Target, signal recognition particle from Phyllobacterium (possibly a single domain): MKMMPKVLTAFTAIVLLMSAAKGDSLKSMTVASELGAIIASEEFCDLAFDQAAIEAFIEKHVDAADTGFAPTMNMMVESQKFQLNEMKGSAKTAHCAQIRRSAKVNHLIQ

Starting nanobody, numbered sequentially along the chain: QVQLQESGGGLVQAGGSLRLSCAASGSDDPIQAAGWYRQAPGKQREFVAISYDENSQYAGSVKGRFTISRDNAKNTVYLQMNSLEPEDTAVYYCNVAIGDGQYWGQGTQVTVSA

Here is the predicted structure of the unmutated complex.
Amino acid sequence: MKMMPKVLTAFTAIVLLMSAAKGDSLKSMTVASELGAIIASEEFCDLAFDQAAIEAFIEKHVDAADTGFAPTMNMMVESQKFQLNEMKGSAKTAHCAQIRRSAKVNHLIQ
Amino acid sequence: QVQLQESGGGLVQAGGSLRLSCAASGSDDPIQAAGWYRQAPGKQREFVAISYDENSQYAGSVKGRFTISRDNAKNTVYLQMNSLEPEDTAVYYCNVAIGDGQYWGQGTQVTVSA
Repeated sequence: MKMMPKVLTAFTAIVLLMSAAKGDSLKSMTVASELGAIIASEEFCDLAFDQAAIEAFIEKHVDAADTGFAPTMNMMVESQKFQLNEMKGSAKTAHCAQIRRSAKVNHLIQ
Repeated sequence: QVQLQESGGGLVQAGGSLRLSCAASGSDDPIQAAGWYRQAPGKQREFVAISYDENSQYAGSVKGRFTISRDNAKNTVYLQMNSLEPEDTAVYYCNVAIGDGQYWGQGTQVTVSA
């Protein structure tokens, strides 16, 4: 099985991919999974994301013709929430610290 | 209209294996993401596995024993379940993102006897 990077690593990879995306194809499923993991953590980490910033991020990085993005992201959000319910203590603290960093890098919070 | 057909469930002794299938019909679009969830009697539904892009994720309780896979040519998702334990007894549901929608199967019973 491919080792899924921790939420931290996956979010970092998305940021790097988007930053270097001039001339490259954008893979909407990668965006759905990475943004979905960030969104799933909003309540869990006591964050409040800028809704207009989320919309702007999607508009910038996801082709409007990709009708599969929304249902895929919804599935990623739900699966991540189930996995977060098992996370306690220092693991939660570390996860939420990285979610906050990823959200700031992507301008979803100040 | 998209329909999901689940199969492969049944009764098996502990230590055995089963392979669940979930075939999508009614769409020309490939499956973009697929997952499996399960619900034991009197318990909340729980996540089992999800496949998206070239990646897969698993619940801790099944990691190393279960494998999710997809055959996009057949628009079918699979769950290979090895080293089954009585605690794996549940109704298993597939969930699929295909086209512009998300769909659930009707569920298939898996019963693992001691």

All structures and outcomes here are computed by structure prediction, and none is measured in an assay.

## Trial 1

Binder glutamine 57, in CDR2, hydrogen-bonds to target Gln80 and Gln83 and is changed to asparagine. Predicted affinity holds level, and the starting design remains the baseline. The shorter amide only grazes both glutamines, so these bonds appear to contribute little.

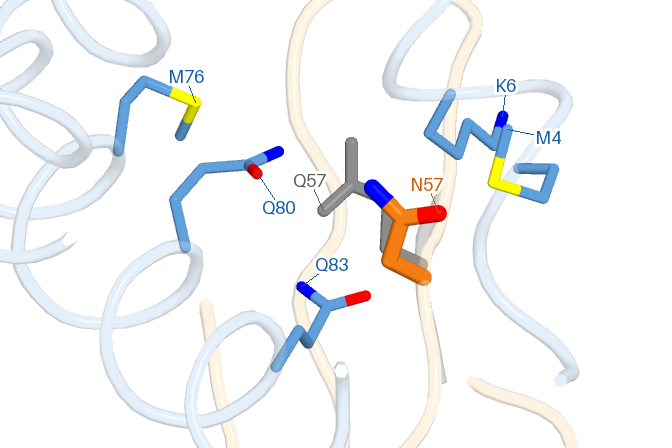
Glutamine 57 to asparagine near target Gln80 and Gln83, with the old side chain gray, the new one orange and target residues blue. Dashes in these pictures mark polar contacts in a single prediction; some don't hold up in repeat predictions, and the text doesn't count them.

## Trial 2

The substitutions are glutamine 32 to arginine in CDR1 and tyrosine 52 to tryptophan in CDR2. The glutamine brushes target Met29, Gly68 and Thr72, while the tyrosine packs against target Ser33 and Met76. Predicted affinity rises, and both enter the baseline.

Arg32 rests against target Met29 and Gly68 and forms a salt bridge with Asp66. Trp52 keeps the tyrosine's partners. The charge pair and the broader ring are both plausible contributors.

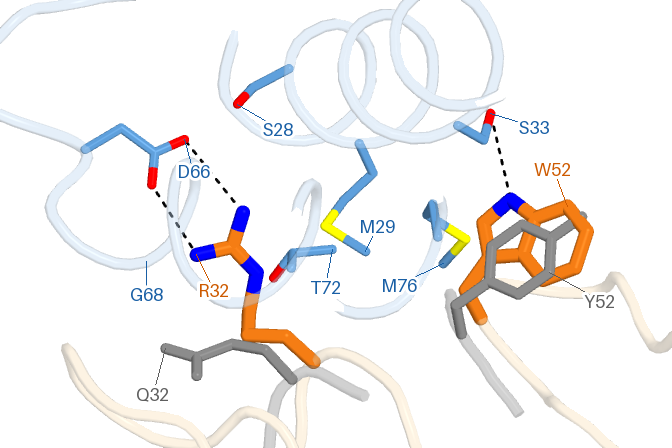
Glutamine 32 to arginine and tyrosine 52 to tryptophan, with target Met29, Ser33, Asp66 and Met76.

## Trial 3

Alanine 34 to leucine in CDR1 accompanies glutamine 102 to glutamate in CDR3. The alanine scarcely reaches target Met75; the glutamine lies against it and hydrogen-bonds to target Glu78. The pair raises predicted affinity and is carried forward.

Leu34 remains marginal to the interface, and Glu102 keeps the Met75 contact but loses the hydrogen bond. The contacts do not explain the gain or assign it to either substitution.

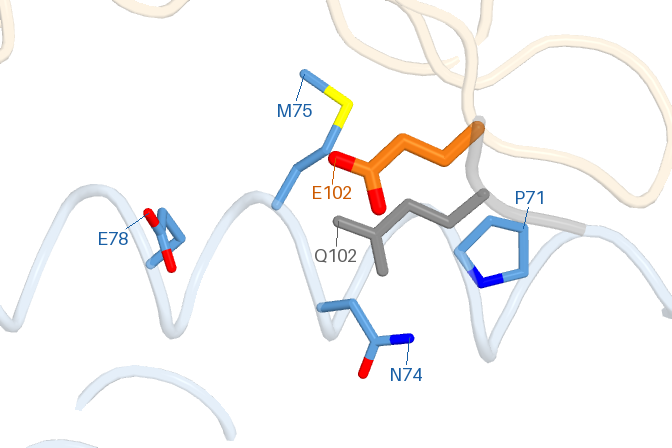
Glutamine 102 to glutamate beside target Asn74, Met75 and Glu78.

## Trial 4

In CDR2, tryptophan 52 to tyrosine is combined with asparagine 55 to arginine. The tryptophan covers target Met29, Ser33 and Met76, whereas the asparagine has no steady partner. Predicted affinity falls, and neither is kept.

Tyr52 meets the same residues, and Arg55 just reaches target Ser33. A smaller ring may cover the methionines less well, but the arginine could also be responsible.

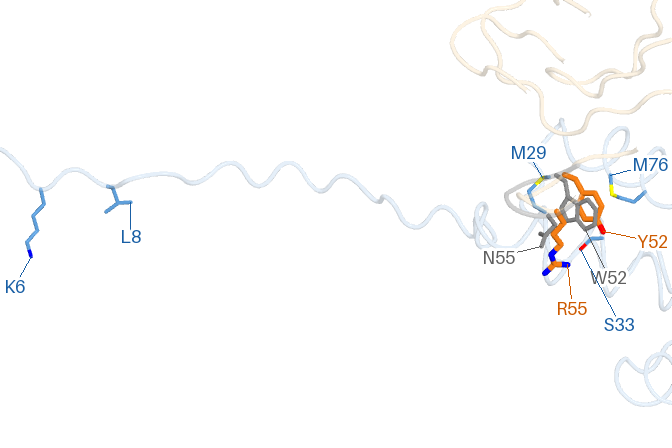
Tryptophan 52 to tyrosine and asparagine 55 to arginine, with target Met29, Ser33 and Met76.

## Trial 5

Glycine 99 in CDR3, in light contact with target Thr67, Gly68 and Pro71, is changed to leucine. The result is a fall in predicted affinity, so glycine stays. Leu99 only skims Thr67 and Gly68. The loop may need a backbone conformation that glycine adopts more easily.

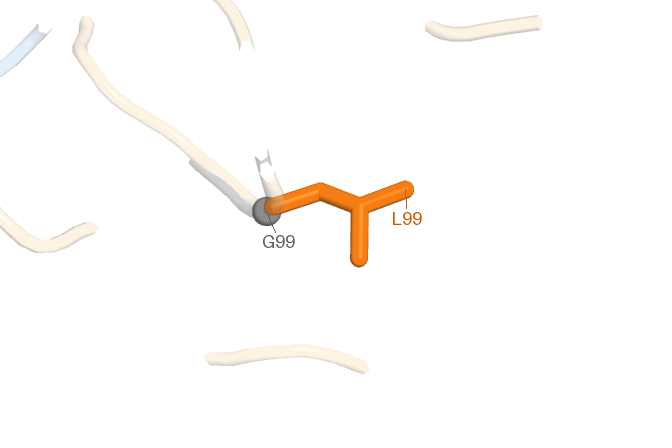
Glycine 99 to leucine, with no target residue close enough to be drawn.

## Trial 6

The substitution is asparagine 55 to lysine, at a CDR2 position with no consistent target contact. Predicted affinity is essentially unchanged, and the baseline stands. Lysine also finds no partner, suggesting that positive charge here is tolerated but unproductive.

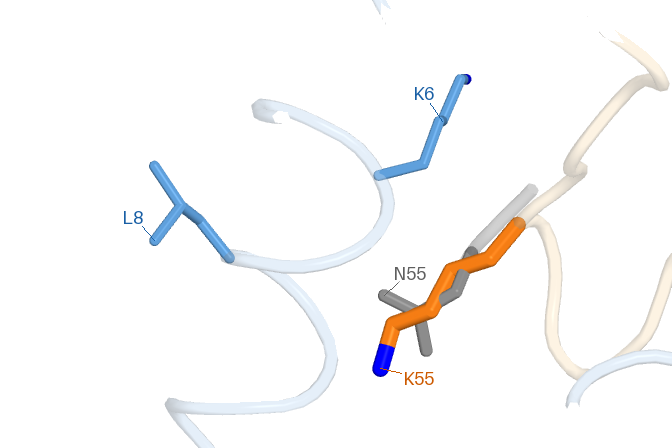
Asparagine 55 to lysine, with target Lys6 and Leu8.

## Trial 7

This trial pairs tryptophan 52 to tyrosine with glutamate 102 to glutamine. The tryptophan sits against target Met29, Ser33 and Met76, and the glutamate against target Met75. Predicted affinity falls sharply, and both reversions are discarded.

The packing partners persist, and Tyr52 even adds a hydrogen bond to target Ser33, so the contacts do not account for the loss. Both trials that restore tyrosine fare worse, which is consistent with a preference for tryptophan, although neither isolates it.

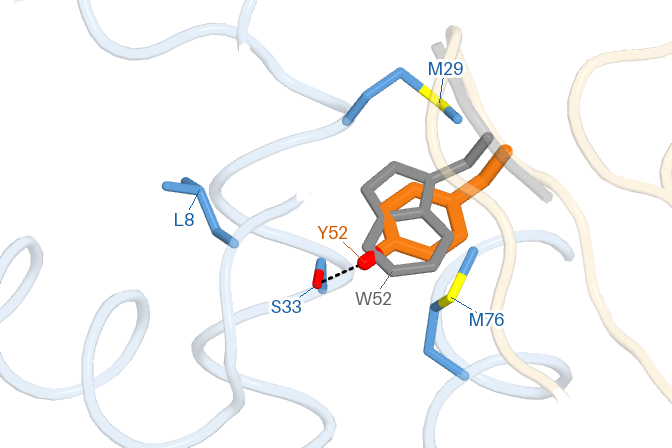
Tryptophan 52 to tyrosine among target Met29, Ser33 and Met76.

## Trial 8

Asparagine 55, which has no lasting hold on the target, is changed to valine. Predicted affinity rises, and Val55 joins the baseline.

Valine makes no steady contact either. Elsewhere, binder Ala97 shifts from target Pro71 to Thr72, and binder Ile50 loses target Met76. The benefit is probably indirect, perhaps through the branched side chain restraining CDR2.

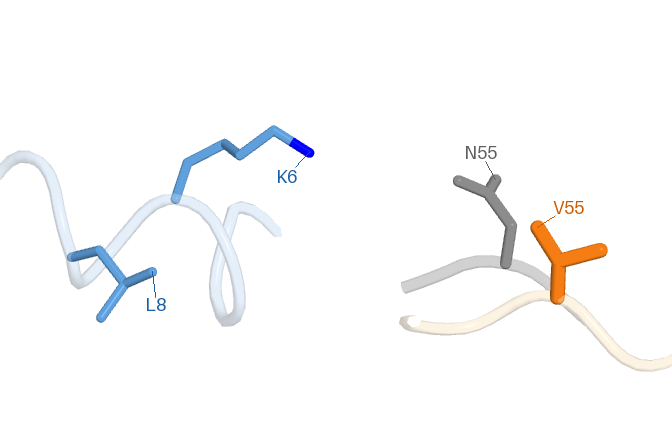
Asparagine 55 to valine, with target Lys6 and Leu8.

## Trial 9

Glycine 35 in CDR1 lies at the edge of contact with target Met75 and is changed to glutamine. Predicted affinity falls, and the baseline keeps glycine.

Gln35 packs against Met75, while binder Ile50 moves from that residue to target Met76 and binder Arg32 gains a hydrogen bond to the backbone of target Gly68. The added polar side chain may crowd out a better hydrophobic contact.

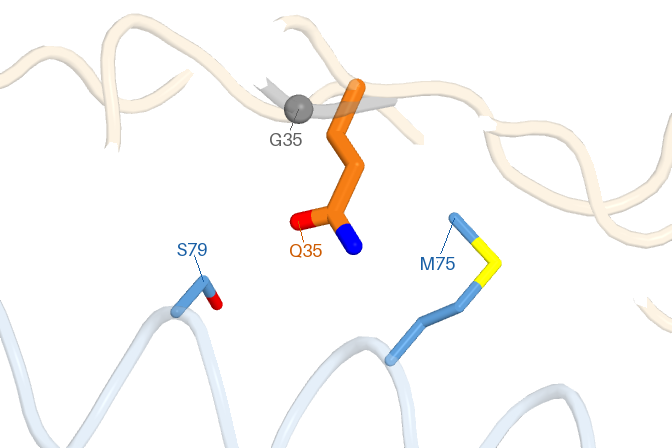
Glycine 35 to glutamine near target Met75 and Ser79.

## Trial 10

The substitution is glutamate 102 to tryptophan. In the current baseline, this CDR3 glutamate hydrogen-bonds to target Asn74 and leans on Met75. A steep fall in predicted affinity follows, and glutamate is retained.

Trp102 spreads over target Asn74, Met75 and Glu78 but makes no hydrogen bond. Broader packing apparently cannot replace the carboxylate.

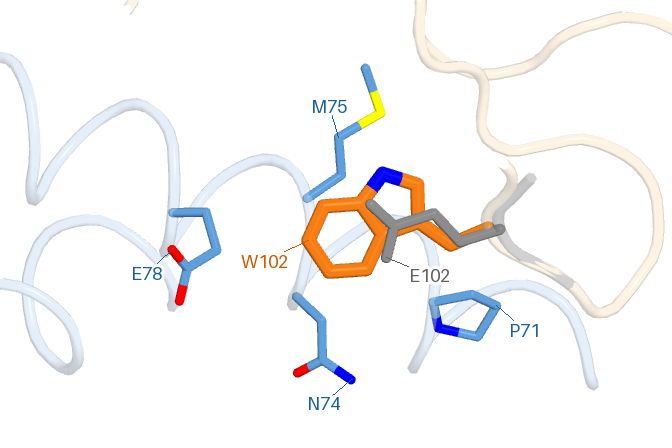
Glutamate 102 to tryptophan beside target Asn74, Met75 and Glu78.

## Trial 11

Glycine 99 to leucine is tested again, now in the Val55 baseline, where the glycine only brushes target Gly68. Predicted affinity falls markedly, and the substitution is dropped.

Leu99 grazes target Thr67 and Gly68, and binder Glu102 loses its hydrogen bond to target Asn74. This supports the inference that glycine helps shape CDR3.

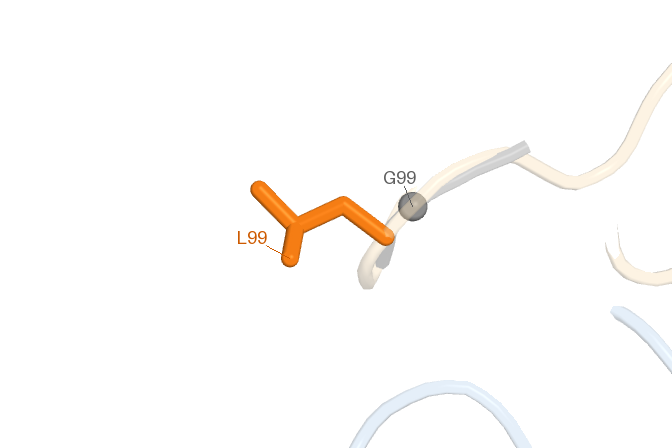
Glycine 99 to leucine, with no target residue within drawing distance.

## Trial 12

CDR3 receives aspartate 100 to tyrosine and glutamate 102 to leucine. The aspartate rests on target Thr67, and the glutamate engages target Asn74 and Met75. Predicted affinity falls steeply, leaving the baseline in place.

The complex is too uncertain for new contacts to be assigned. Replacing both acidic residues with hydrophobic ones may unsettle the loop, though their separate effects are unknown.

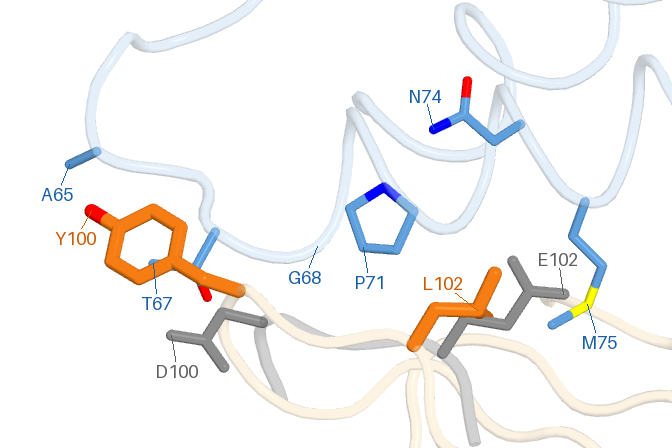
Aspartate 100 to tyrosine and glutamate 102 to leucine, with target Thr67, Asn74 and Met75.

## Trial 13

Aspartate 53 to glycine in CDR2 is combined with aspartate 100 to methionine in CDR3. The former aspartate lightly touches target Met29, and the latter packs against target Thr67. Together the substitutions lower predicted affinity, and neither is adopted.

Both positions keep their partners, while binder Ala97 slips from target Thr72 to Pro71. Lost negative charge or a looser CDR2 could be responsible; the contacts do not settle it.

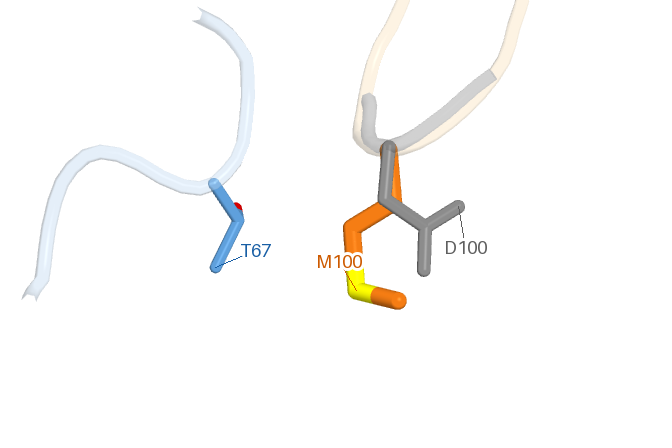
Aspartate 100 to methionine beside target Thr67, with the old binder laid onto the new pose.

## Trial 14

The CDR1 substitutions are arginine 32 to leucine and leucine 34 to isoleucine. The arginine hydrogen-bonds to target Ser28 and pairs with Asp66, while the leucine hardly touches target Met75. Predicted affinity falls, so the baseline is unchanged.

Leu32 packs against target Gly68 but can form neither polar interaction, and Ile34 stays peripheral. Binder Ile50 gains target Met76, and binder Ala97 again trades target Thr72 for Pro71. Loss of the arginine's bonds is the likeliest cause, although it is not isolated.

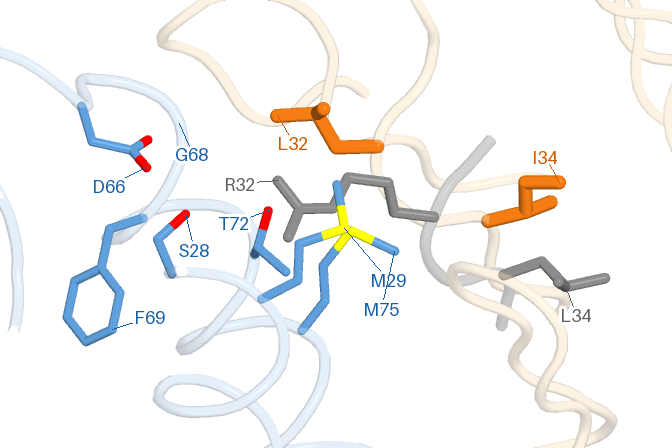
Arginine 32 to leucine and leucine 34 to isoleucine, with target Ser28, Asp66, Gly68 and Met75.

## Trial 15

Alanine 33 to leucine in CDR1 accompanies glutamate 102 to tyrosine. Both original residues lie against target Met75, and the glutamate also bonds to target Asn74. The fall in predicted affinity is large, and both are set aside.

Leu33 contacts target Thr72, Met75 and Met76, while Tyr102 covers Pro71, Asn74 and Met75 without the hydrogen bond. Binder Phe47 and Ile50 both lose target Ser79, and Ile50 also loses Met75. The added bulk may push the binder away from this helix.

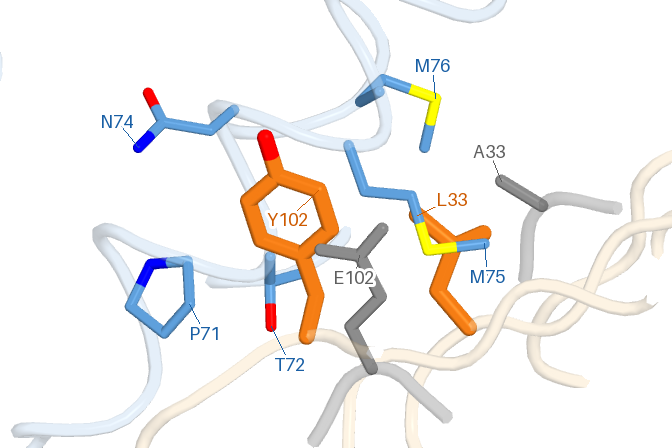
Alanine 33 to leucine and glutamate 102 to tyrosine around target Thr72, Asn74 and Met75.

## Trial 16

Valine 96 in CDR3, only marginally in contact with target Met75, is changed to isoleucine. Predicted affinity stays about the same, and valine remains. Ile96 is equally peripheral, so its extra carbon seems to add nothing to the interface.

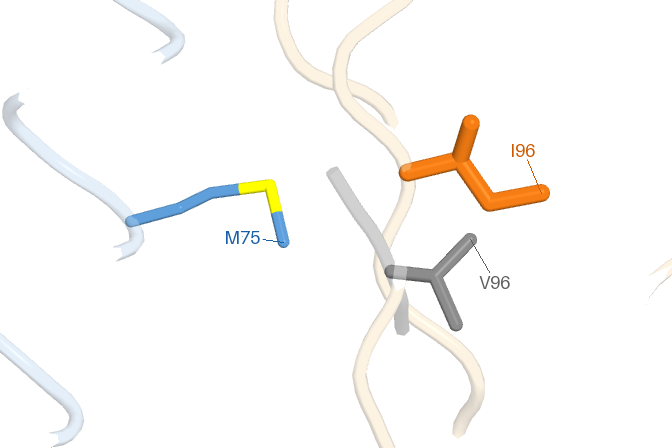
Valine 96 to isoleucine near target Met75.

## Trial 17

Arginine 32 to serine is paired with alanine 33 to serine. The arginine bonds to target Ser28 and Asp66, and the alanine sits against target Met75. Predicted affinity falls sharply, and neither is carried forward.

Binder Ser32 only brushes target Met29, Gly68 and Thr72. Binder Ser33 keeps the Met75 contact and hydrogen-bonds to Thr72, while binder Ala97 shifts to target Pro71. The new bond probably cannot offset the missing salt bridge, and a hydroxyl beside methionine may add a cost of its own.

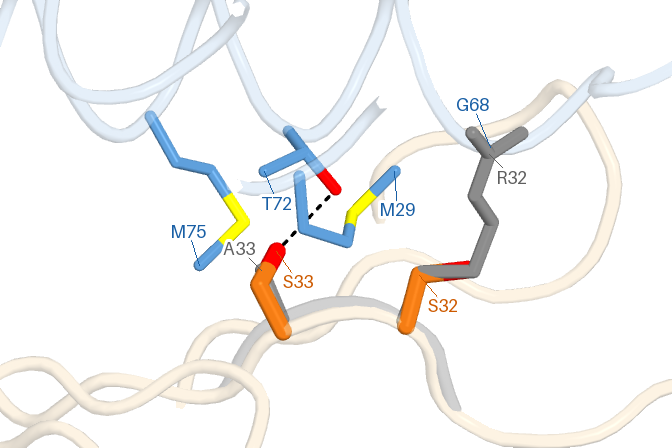
Arginine 32 to serine and alanine 33 to serine near target Met29, Thr72 and Met75, with the old binder laid onto the new pose.

## Final design

The best design overall is the baseline from trial 8: QVQLQESGGGLVQAGGSLRLSCAASGSDDPIRALGWYRQAPGKQREFVAISWDEVSQYAGSVKGRFTISRDNAKNTVYLQMNSLEPEDTAVYYCNVAIGDGEYWGQGTQVTVSA

It differs from the start by Arg32, Leu34, Trp52, Val55 and Glu102. Its predicted affinity is far higher, and its interface is modelled with confidence.

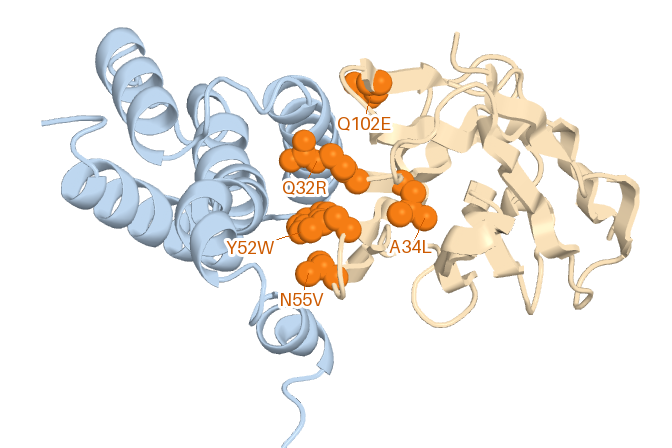
The final complex, with the target pale blue, the binder pale orange and side chains that differ from the start as orange spheres.

## What the predictions favor

Target Met75 is the center of the interface, surrounded by binder Ala33, Ile50, Asn95 and Glu102. Binder Tyr37 and Phe47 pack against target Phe82, with Phe47 also reaching Ser79 and Gln83, and the backbone of binder Gly60 bonds to target Glu86. These framework positions remain untested.

Around this center, the predictions favor a long, positive side chain at binder position 32 for target Asp66 and Ser28, a broad aromatic ring at 52 over target Met29 and Met76, and glutamate at 102 beside target Asn74. The evidence for positions 32 and 52 comes only from paired substitutions. Valine at 55 helps without steady target contact, while positions 57 and 96 tolerate the conservative changes tried.

The predictions argue against replacing binder Gly35 or Gly99 with larger residues, and against aromatic or hydrophobic side chains at 102. Binder Ala33 and Asp100 are also best kept, although they change only in pairs. Near target Met75, compact residues that preserve the existing packing fare better than larger ones that touch more of the target.